Q: What is the target, and where does the binder sit?

A: It is an outer membrane beta-barrel protein from an unclassified Pseudoalteromonas, possibly just one domain of it. The site is a largely hydrophobic stretch of strands and nearby loops. All structures and effects on binding here are computed, and none has been tested by experiment.

Q: The target sequence is: MINKLALLPLLLISSLSLAQEPTPQWYTGITAGLNHTDSDTLGDPNTKYGIKGGYILNHWLAVESEFILHNNESNRFCDSAEFSNECVTLKQEYYYGFIGLRATKPVGNVFAFTARLGGALANYDSSLTGSESKFNVSGSLGMLWNIGQNSQLTLELQQVDYALANKAHENIISQNLSFTMKF

The starting design, a 70-residue minibinder, is: DDDDDDAMIAFLKINMYLLNKYYDKLIKKLKESGGDDPEIIKSIEEAHNIIMEILDKLLEAVIEKKEKKQ

Predicted complex (target, then binder):
């Protein structure tokens, strides 16, 4: 869990600096997403949520980071009549930190295209098998709406790769929705 | 320009397709696992409908923007 401590201070600093200036250079917000896989299982990471923040470098480029948790389902199922070993896998945590660049291309005054490219450090923690970490390049394409002077919604399709226990390198397309505020 | 508007329309439609696909898988999985309490199903359906309505309104806004340019 050592590496995730470096991402948390960056996010906290963004929150603490919000008491801030008239020229918006920072943004922070929340994000939620749905993972799409070719398997018919919802057992592996299928929903996610988290926080993001960024610093606007110019009119088309920002540095962005985010911290994401996934919902875990292993707590739900202990009623298998066949065998009880699934009941012993009670806690699984999937999470990642991301840092990268966000580019935007305005389309009129209201919309913009977005693209992100950066590095994601994915972590998997299991109460039975321990921890595993994987670093990946992650990218996304999206659409941003300016819904207020300093508020935006962003819809993205993001490529994410997790080192899942017993499952190597599934390419996961996440469908994300974010709400951000500039300050 | 017109290509940008068309790309946004396509992007919104892809996202609507993916959302419907996810919803269908979720409902199927709940029914198969016995977690299909009618109140839970109704809540998920309502959330799905709300998100789809938002995407539909955004799609309409982009289509209107494209038509004004012409």
């Amino acid at each position: 869990m050592i590496n995730k401590l470096a991402l948390l201070p960056l996010l906290l600093i963004s929150s603490l600096s919000l008491a801030q200036e008239p020229t918006p250079q920072w943004y922070t917000g929340i994000t939620a997403g749905l993972n799409h896989t070719d398997s018919d299982t919802l057992g592996d990471p299928n929903t996610k949520y988290g926080i993001k923040g960024g610093y606007i470098l110019n009119h088309w480029l920002a540095v962005e980071s985010e911290f994401i948790l996934h919902n875990n389902e292993s707590n739900r199922f202990c009623d298998s009549a066949e065998f009880s070993n699934e009941c012993v896998t009670l806690k699984q945590e999937y999470y990642y930190g991301f840092i990268g660049l966000r580019a935007t291309k305005p389309v009129g005054n209201v919309f913009a295209f977005t693209a992100r490219l950066g590095g994601a450090l994915a972590n998997y923690d299991s109460s039975l098998t321990g921890s595993e970490s994987k670093f990946n390049v992650s990218g996304s394409l999206g659409m941003l709406w300016n819904i207020g002077q300093n508020s935006q919604l962003t819809l993205e399709l993001q490529q994410v790769d997790y080192a899942l226990a017993n499952k190597a390198h599934e390419n996961i397309i996440s469908q994300n929705l974010s709400f951000t505020m500039k300050f | 320009d017109d290509d940008d508007d068309d790309a946004m329309i396509a992007f919104l439609k892809i996202n609507m397709y993916l959302l419907n696909k996810y919803y269908d898988k979720l409902i199927k999985k709940l029914k198969e696992s016995g977690g299909d309490d009618p109140e839970i199903i109704k809540s998920i359906e309502e959330a799905h409908n709300i998100i789809m309505e938002i995407l539909d309104k955004l799609l309409e806004a982009v289509i209107e923007k494209k038509e004004k340019k012409q």

What does Asn15→Leu do in the first trial?

A: The design is a far poorer predicted binder, with no reliable pose. In binder helix 1, Asn15 lies against the target's Leu155 and Leu157 and hydrogen-bonds to Gln175. Leucine's side chain cannot hydrogen-bond, which may explain the loss.

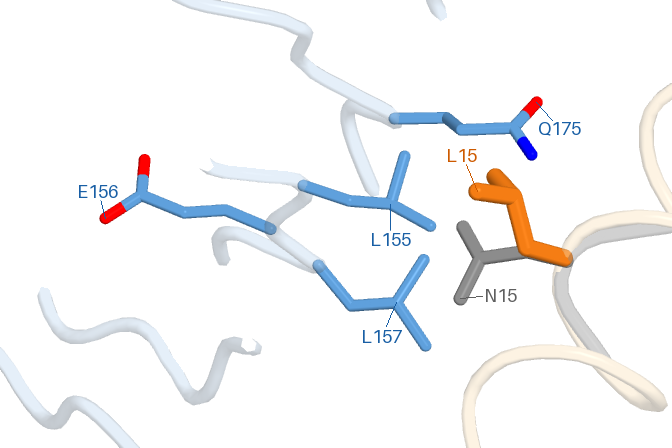
Asn15→Leu, overlaid on the earlier pose near Leu155, Leu157 and Gln175, with the old side chain gray, the new one orange and target residues blue. These views use one predicted model apiece and draw its polar contacts as dashes; the text follows the consensus of the predictions, so the two can differ.

Q: What about Leu18→Ile?

A: The modelled interaction gets weaker. Both side chains reach from helix 1 to the target's His36 and Leu157, and binder Ile54 even gains contact with target Leu177. The contacts do not explain the decline.

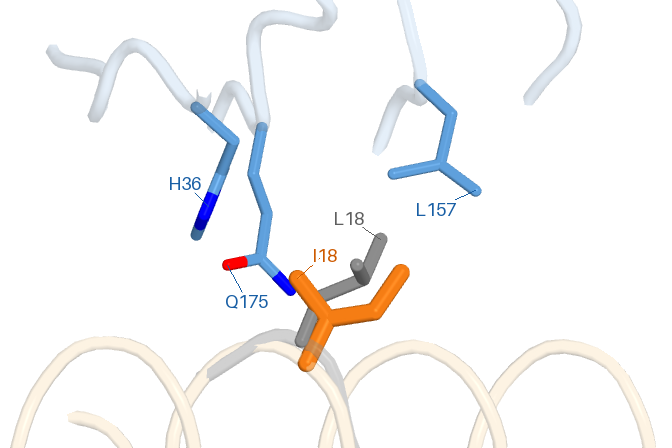
Leu18→Ile with target His36, Leu157 and Gln175.

Q: And Lys25→Leu?

A: The modelled interface deteriorates sharply, and the binder's placement becomes uncertain. Lys25, in helix 1, hydrogen-bonds to the backbone of Thr37 in a target loop. Leucine has no amine to donate that bond, so an anchor is probably lost.

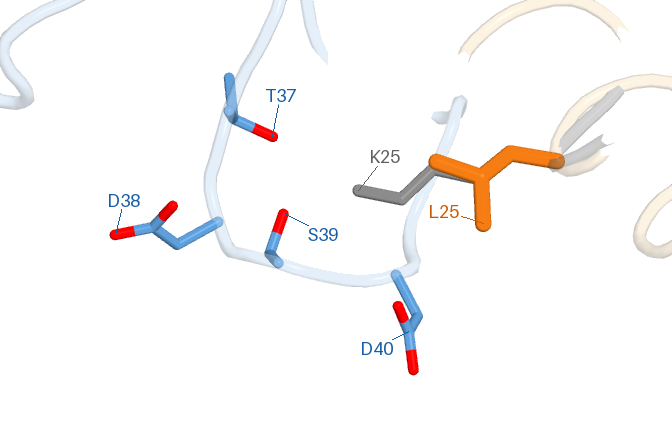
Lys25→Leu, overlaid on the earlier pose beside target Thr37, Asp38, Ser39 and Asp40.

Q: How does Leu26→Phe fare?

A: It is expected to be a much weaker binder, without a dependable pose. Leu26, in helix 1, has no consistent contact with the target, so no lost contact explains this. The ring might disturb the binder's own packing.

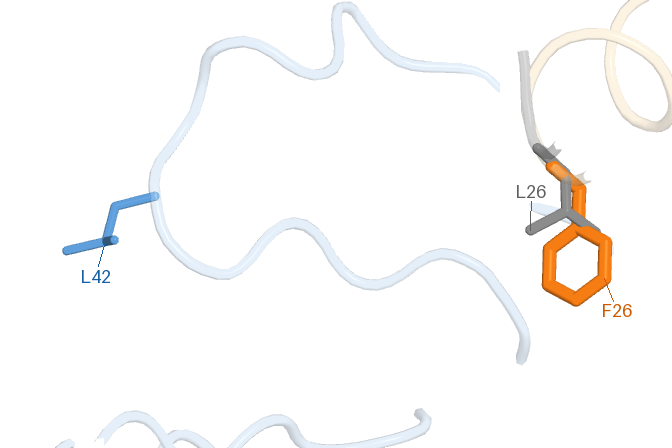
Leu26→Phe with target Leu42.

Q: What happens with Leu58→Met?

A: The modelled interface improves, making this the best design so far. Leu58, in helix 2, rests on the target's Trp145. Methionine keeps that contact and adds Leu153, while binder Ile54 picks up Leu177. A longer, flexible side chain seems to suit this hydrophobic patch.

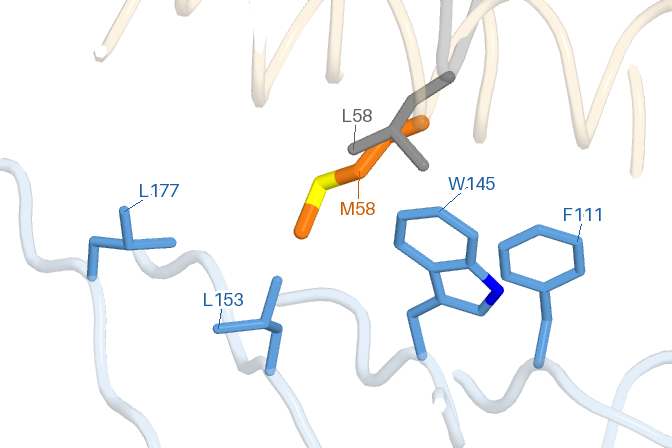
Leu58→Met with target Phe111, Trp145, Leu153 and Leu177.

Q: With Met58 carried forward, what does Asp4→Glu + Met58→Ile do?

A: The pair gives a much poorer predicted binder. In helix 1, Glu4 preserves aspartate's salt bridge to target Lys105 and its contacts with Val107 and Phe113. Ile58 keeps Trp145 but loses Leu153. Binder Leu12 gains Trp145, but Met8, Ile54 and Leu55 lose target Ala112, Leu177 and Leu155, respectively. Poorer packing is a plausible cause, though neither substitution is isolated.

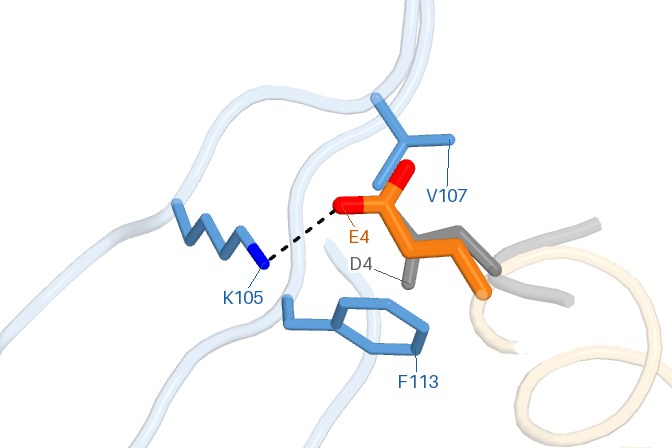
Asp4→Glu with target Lys105, Val107 and Phe113.

Q: What about Leu12→Tyr + Ala61→Phe?

A: The modelled interaction gets far weaker, and no trustworthy pose emerges. In the best design so far, Leu12 in helix 1 touches the target's Met143, and Ala61 in helix 2 meets Phe111 and Trp145. Either new ring could crowd the interface.

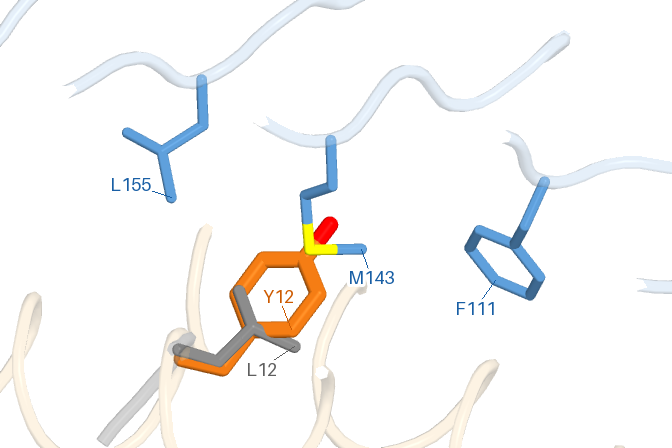
Leu12→Tyr, overlaid on the earlier pose near target Phe111, Met143 and Leu155.

Q: And Val62→Ala?

A: The modelled interface deteriorates greatly. Like valine, alanine touches the target's Phe111 from helix 2, but it offers less hydrophobic surface, which may be the cost. Binder Lys25 gains salt bridges to target Asp38 and Asp44, yet these do not compensate.

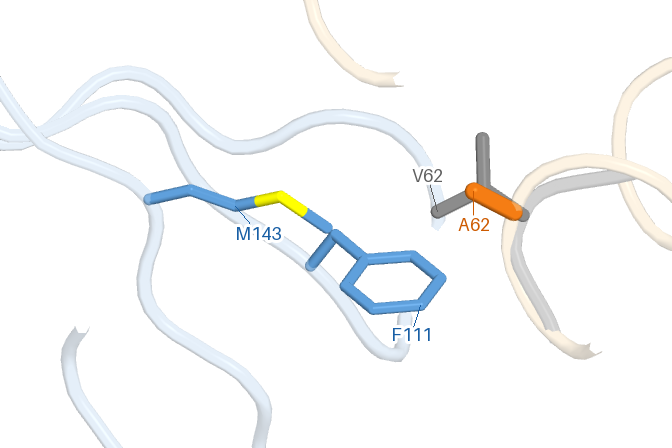
Val62→Ala with target Phe111 and Met143.

Q: What comes of Ala7→Glu?

A: This variant is expected to be a far weaker binder, and its pose is in doubt. Ala7, in helix 1, sits against the target's Phe113. A carboxylate is probably a poor partner for that nonpolar ring.

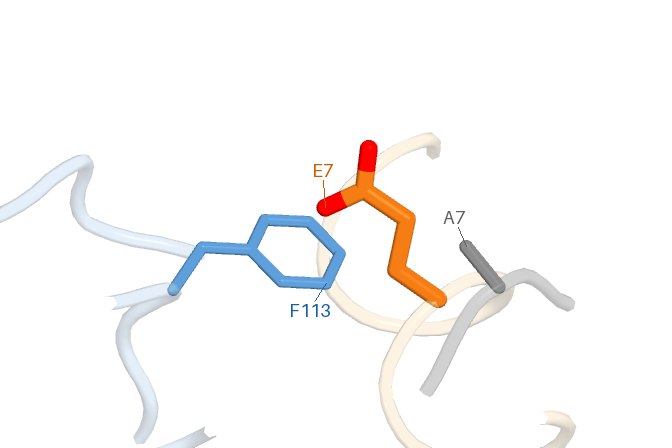
Ala7→Glu, overlaid on the earlier pose beside target Phe113.

Q: How about Ala7→His + Leu12→Phe?

A: It is a much poorer predicted binder, with no settled placement. The original residues touch the target's Phe113 and Met143, respectively. Histidine's polarity or phenylalanine's bulk could be responsible, and this trial cannot separate them.

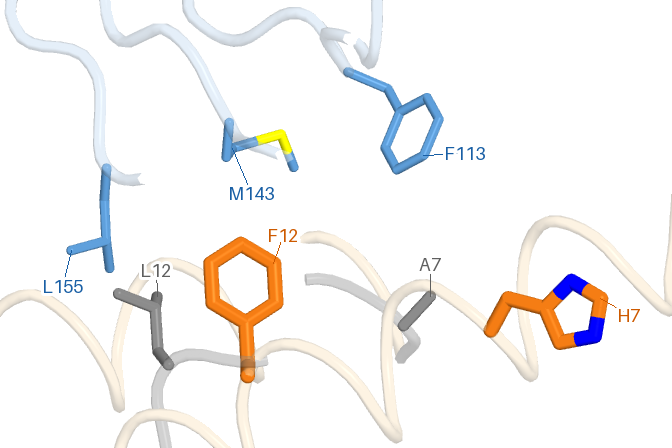
Ala7→His + Leu12→Phe with target Phe113, Met143 and Leu155.

Q: What does Phe11→Trp do?

A: The modelled interaction gets weaker. From helix 1, Phe11 spans the target's Leu141, Gly142, Met143, Leu155, Glu156 and Leu157. Tryptophan keeps most of this but trades packing on Leu155 for a hydrogen bond to its backbone, and binder Asn15 loses Leu157. The larger ring may fit less well and displace its neighbor.

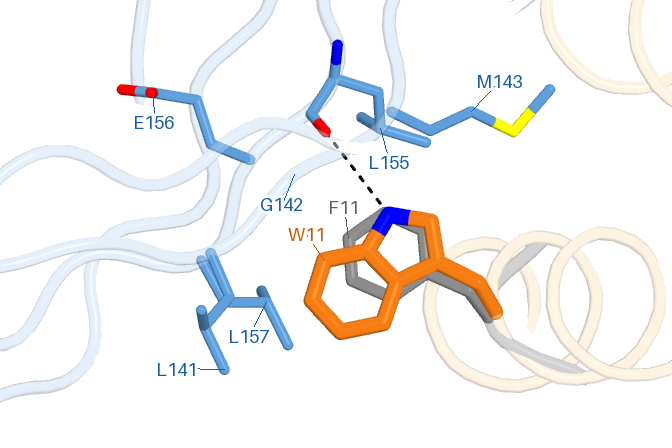
Phe11→Trp with target Leu141, Gly142, Met143, Leu155, Glu156 and Leu157.

Q: And Asn15→Ala?

A: The modelled interface deteriorates severely, leaving no credible pose. Alanine removes the amide that can hydrogen-bond to target Gln175. Since both it and leucine fare badly, the missing polar group is a likelier explanation than size alone.

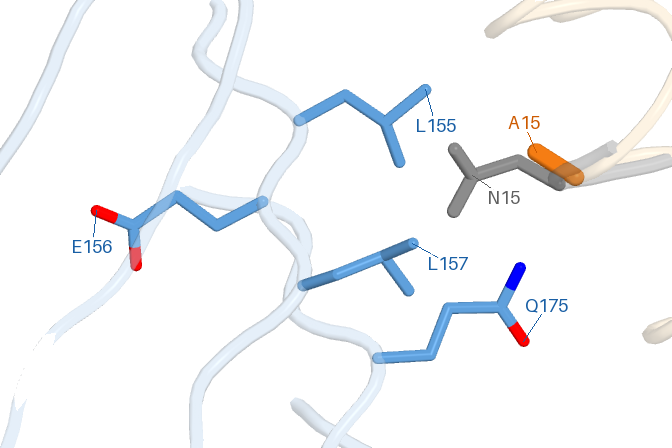
Asn15→Ala, overlaid on the earlier pose near target Leu155, Leu157 and Gln175.

Q: What happens with Leu12→Asp + Leu19→Gln?

A: The design is expected to be a much weaker binder, and its position is unresolved. Leu12 contacts the target's Met143, whereas Leu19, also in helix 1, only grazes Leu34 and Gln175. A charge beside Met143 may be costly, but losing either leucine could matter.

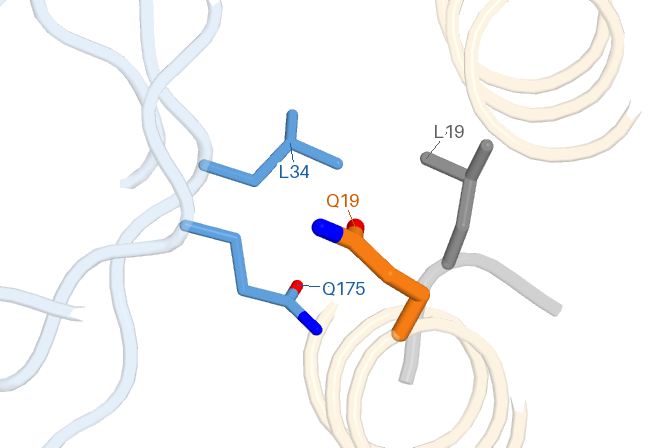
Leu19→Gln with target Leu34 and Gln175.

Q: How does Asn15→Phe + Lys65→Phe fare?

A: The modelled interaction gets much weaker, with no reliable pose. Lys65, in helix 2, lies along the target's Val107 and Phe111. Phe15 lacks asparagine's amide for bonding to Gln175, which fits the earlier results at that position, but the effect of Phe65 cannot be separated out.

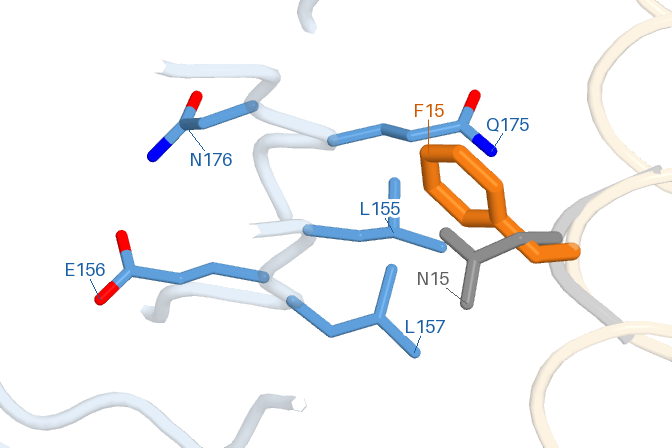
Asn15→Phe, overlaid on the earlier pose near target Leu155, Leu157 and Gln175.

Q: What about Asp5→Tyr + Ala7→Ile?

A: This is a better predicted binder and becomes the best design so far. In helix 1, Asp5 only brushes the target's Val107, while tyrosine packs against it. Ile7 keeps the Phe113 contact with a larger nonpolar side chain, and binder Lys65 shifts from Val107 to Val110. Added hydrophobic contact probably helps, though neither substitution can be credited alone.

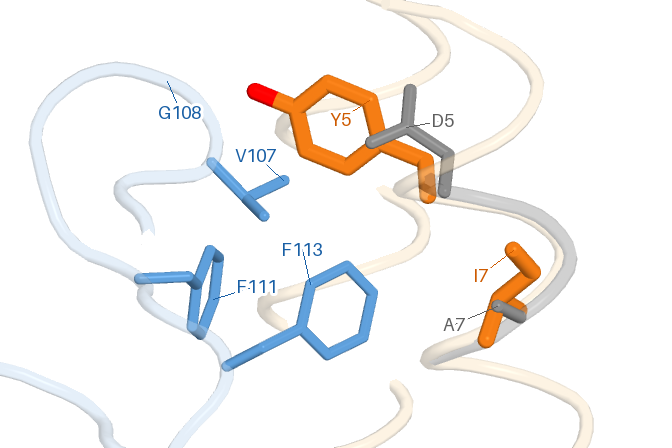
Asp5→Tyr + Ala7→Ile with target Val107, Gly108, Phe111 and Phe113.

Q: Keeping those, what does Ile51→Val + Met58→His do?

A: The modelled interface deteriorates substantially. In helix 2, Ile51 is just within reach of target Leu177, and valine makes no lasting contact. Met58 by now touches Met143 and Trp145, but histidine keeps only Trp145. Binder Ile54, Ala61 and Lys65 lose target Leu177, Trp145 and Val110, respectively. Helix 2 appears to loosen, through either substitution or both.

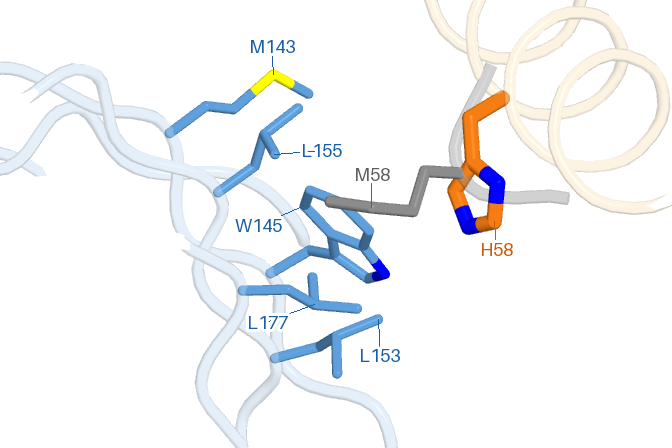
Met58→His with target Met143, Trp145, Leu153, Leu155 and Leu177.

Q: Which design is best overall?

A: The one carrying Asp5→Tyr + Ala7→Ile + Leu58→Met. It is a far better predicted binder than the starting design, and its interface is modelled with confidence.

Its sequence is: DDDDYDIMIAFLKINMYLLNKYYDKLIKKLKESGGDDPEIIKSIEEAHNIIMEILDKMLEAVIEKKEKKQ

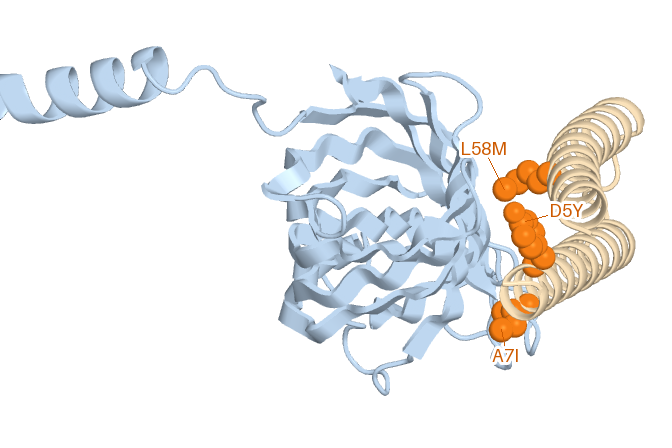
The whole final complex, with the target pale blue, the binder pale orange and side chains that differ from the start as orange spheres.

Q: What does this target want from a binder?

A: The predictions favor close hydrophobic packing with a few polar anchors. In binder helix 1, Tyr5, Ile7, Met8, Phe11 and Leu12 cover the target surface formed by Val107, Phe111, Phe113, Met143, Leu155 and Leu157. Phenylalanine is preferred to tryptophan at 11, and leucine to isoleucine at 18. Helix 2 does best with flexible Met58 against target Trp145 and Val62 against Phe111, supported by binder Ile54, Leu55 and Ala61.

The polar anchors with the clearest support are binder Asn15, bonding to Gln175, and Lys25, bonding to the Thr37 backbone. Binder Asp4's salt bridge to Lys105 and Tyr22's bond to the Asn46 backbone also persist, though their contributions are not isolated.

The predictions argue against nonpolar replacements at binder positions 15 and 25, glutamate at 7, phenylalanine at 26 and alanine at 62. Rings or charge at 12, a ring at 61, and isoleucine or histidine at 58 also look unfavorable, but that evidence comes only from paired substitutions.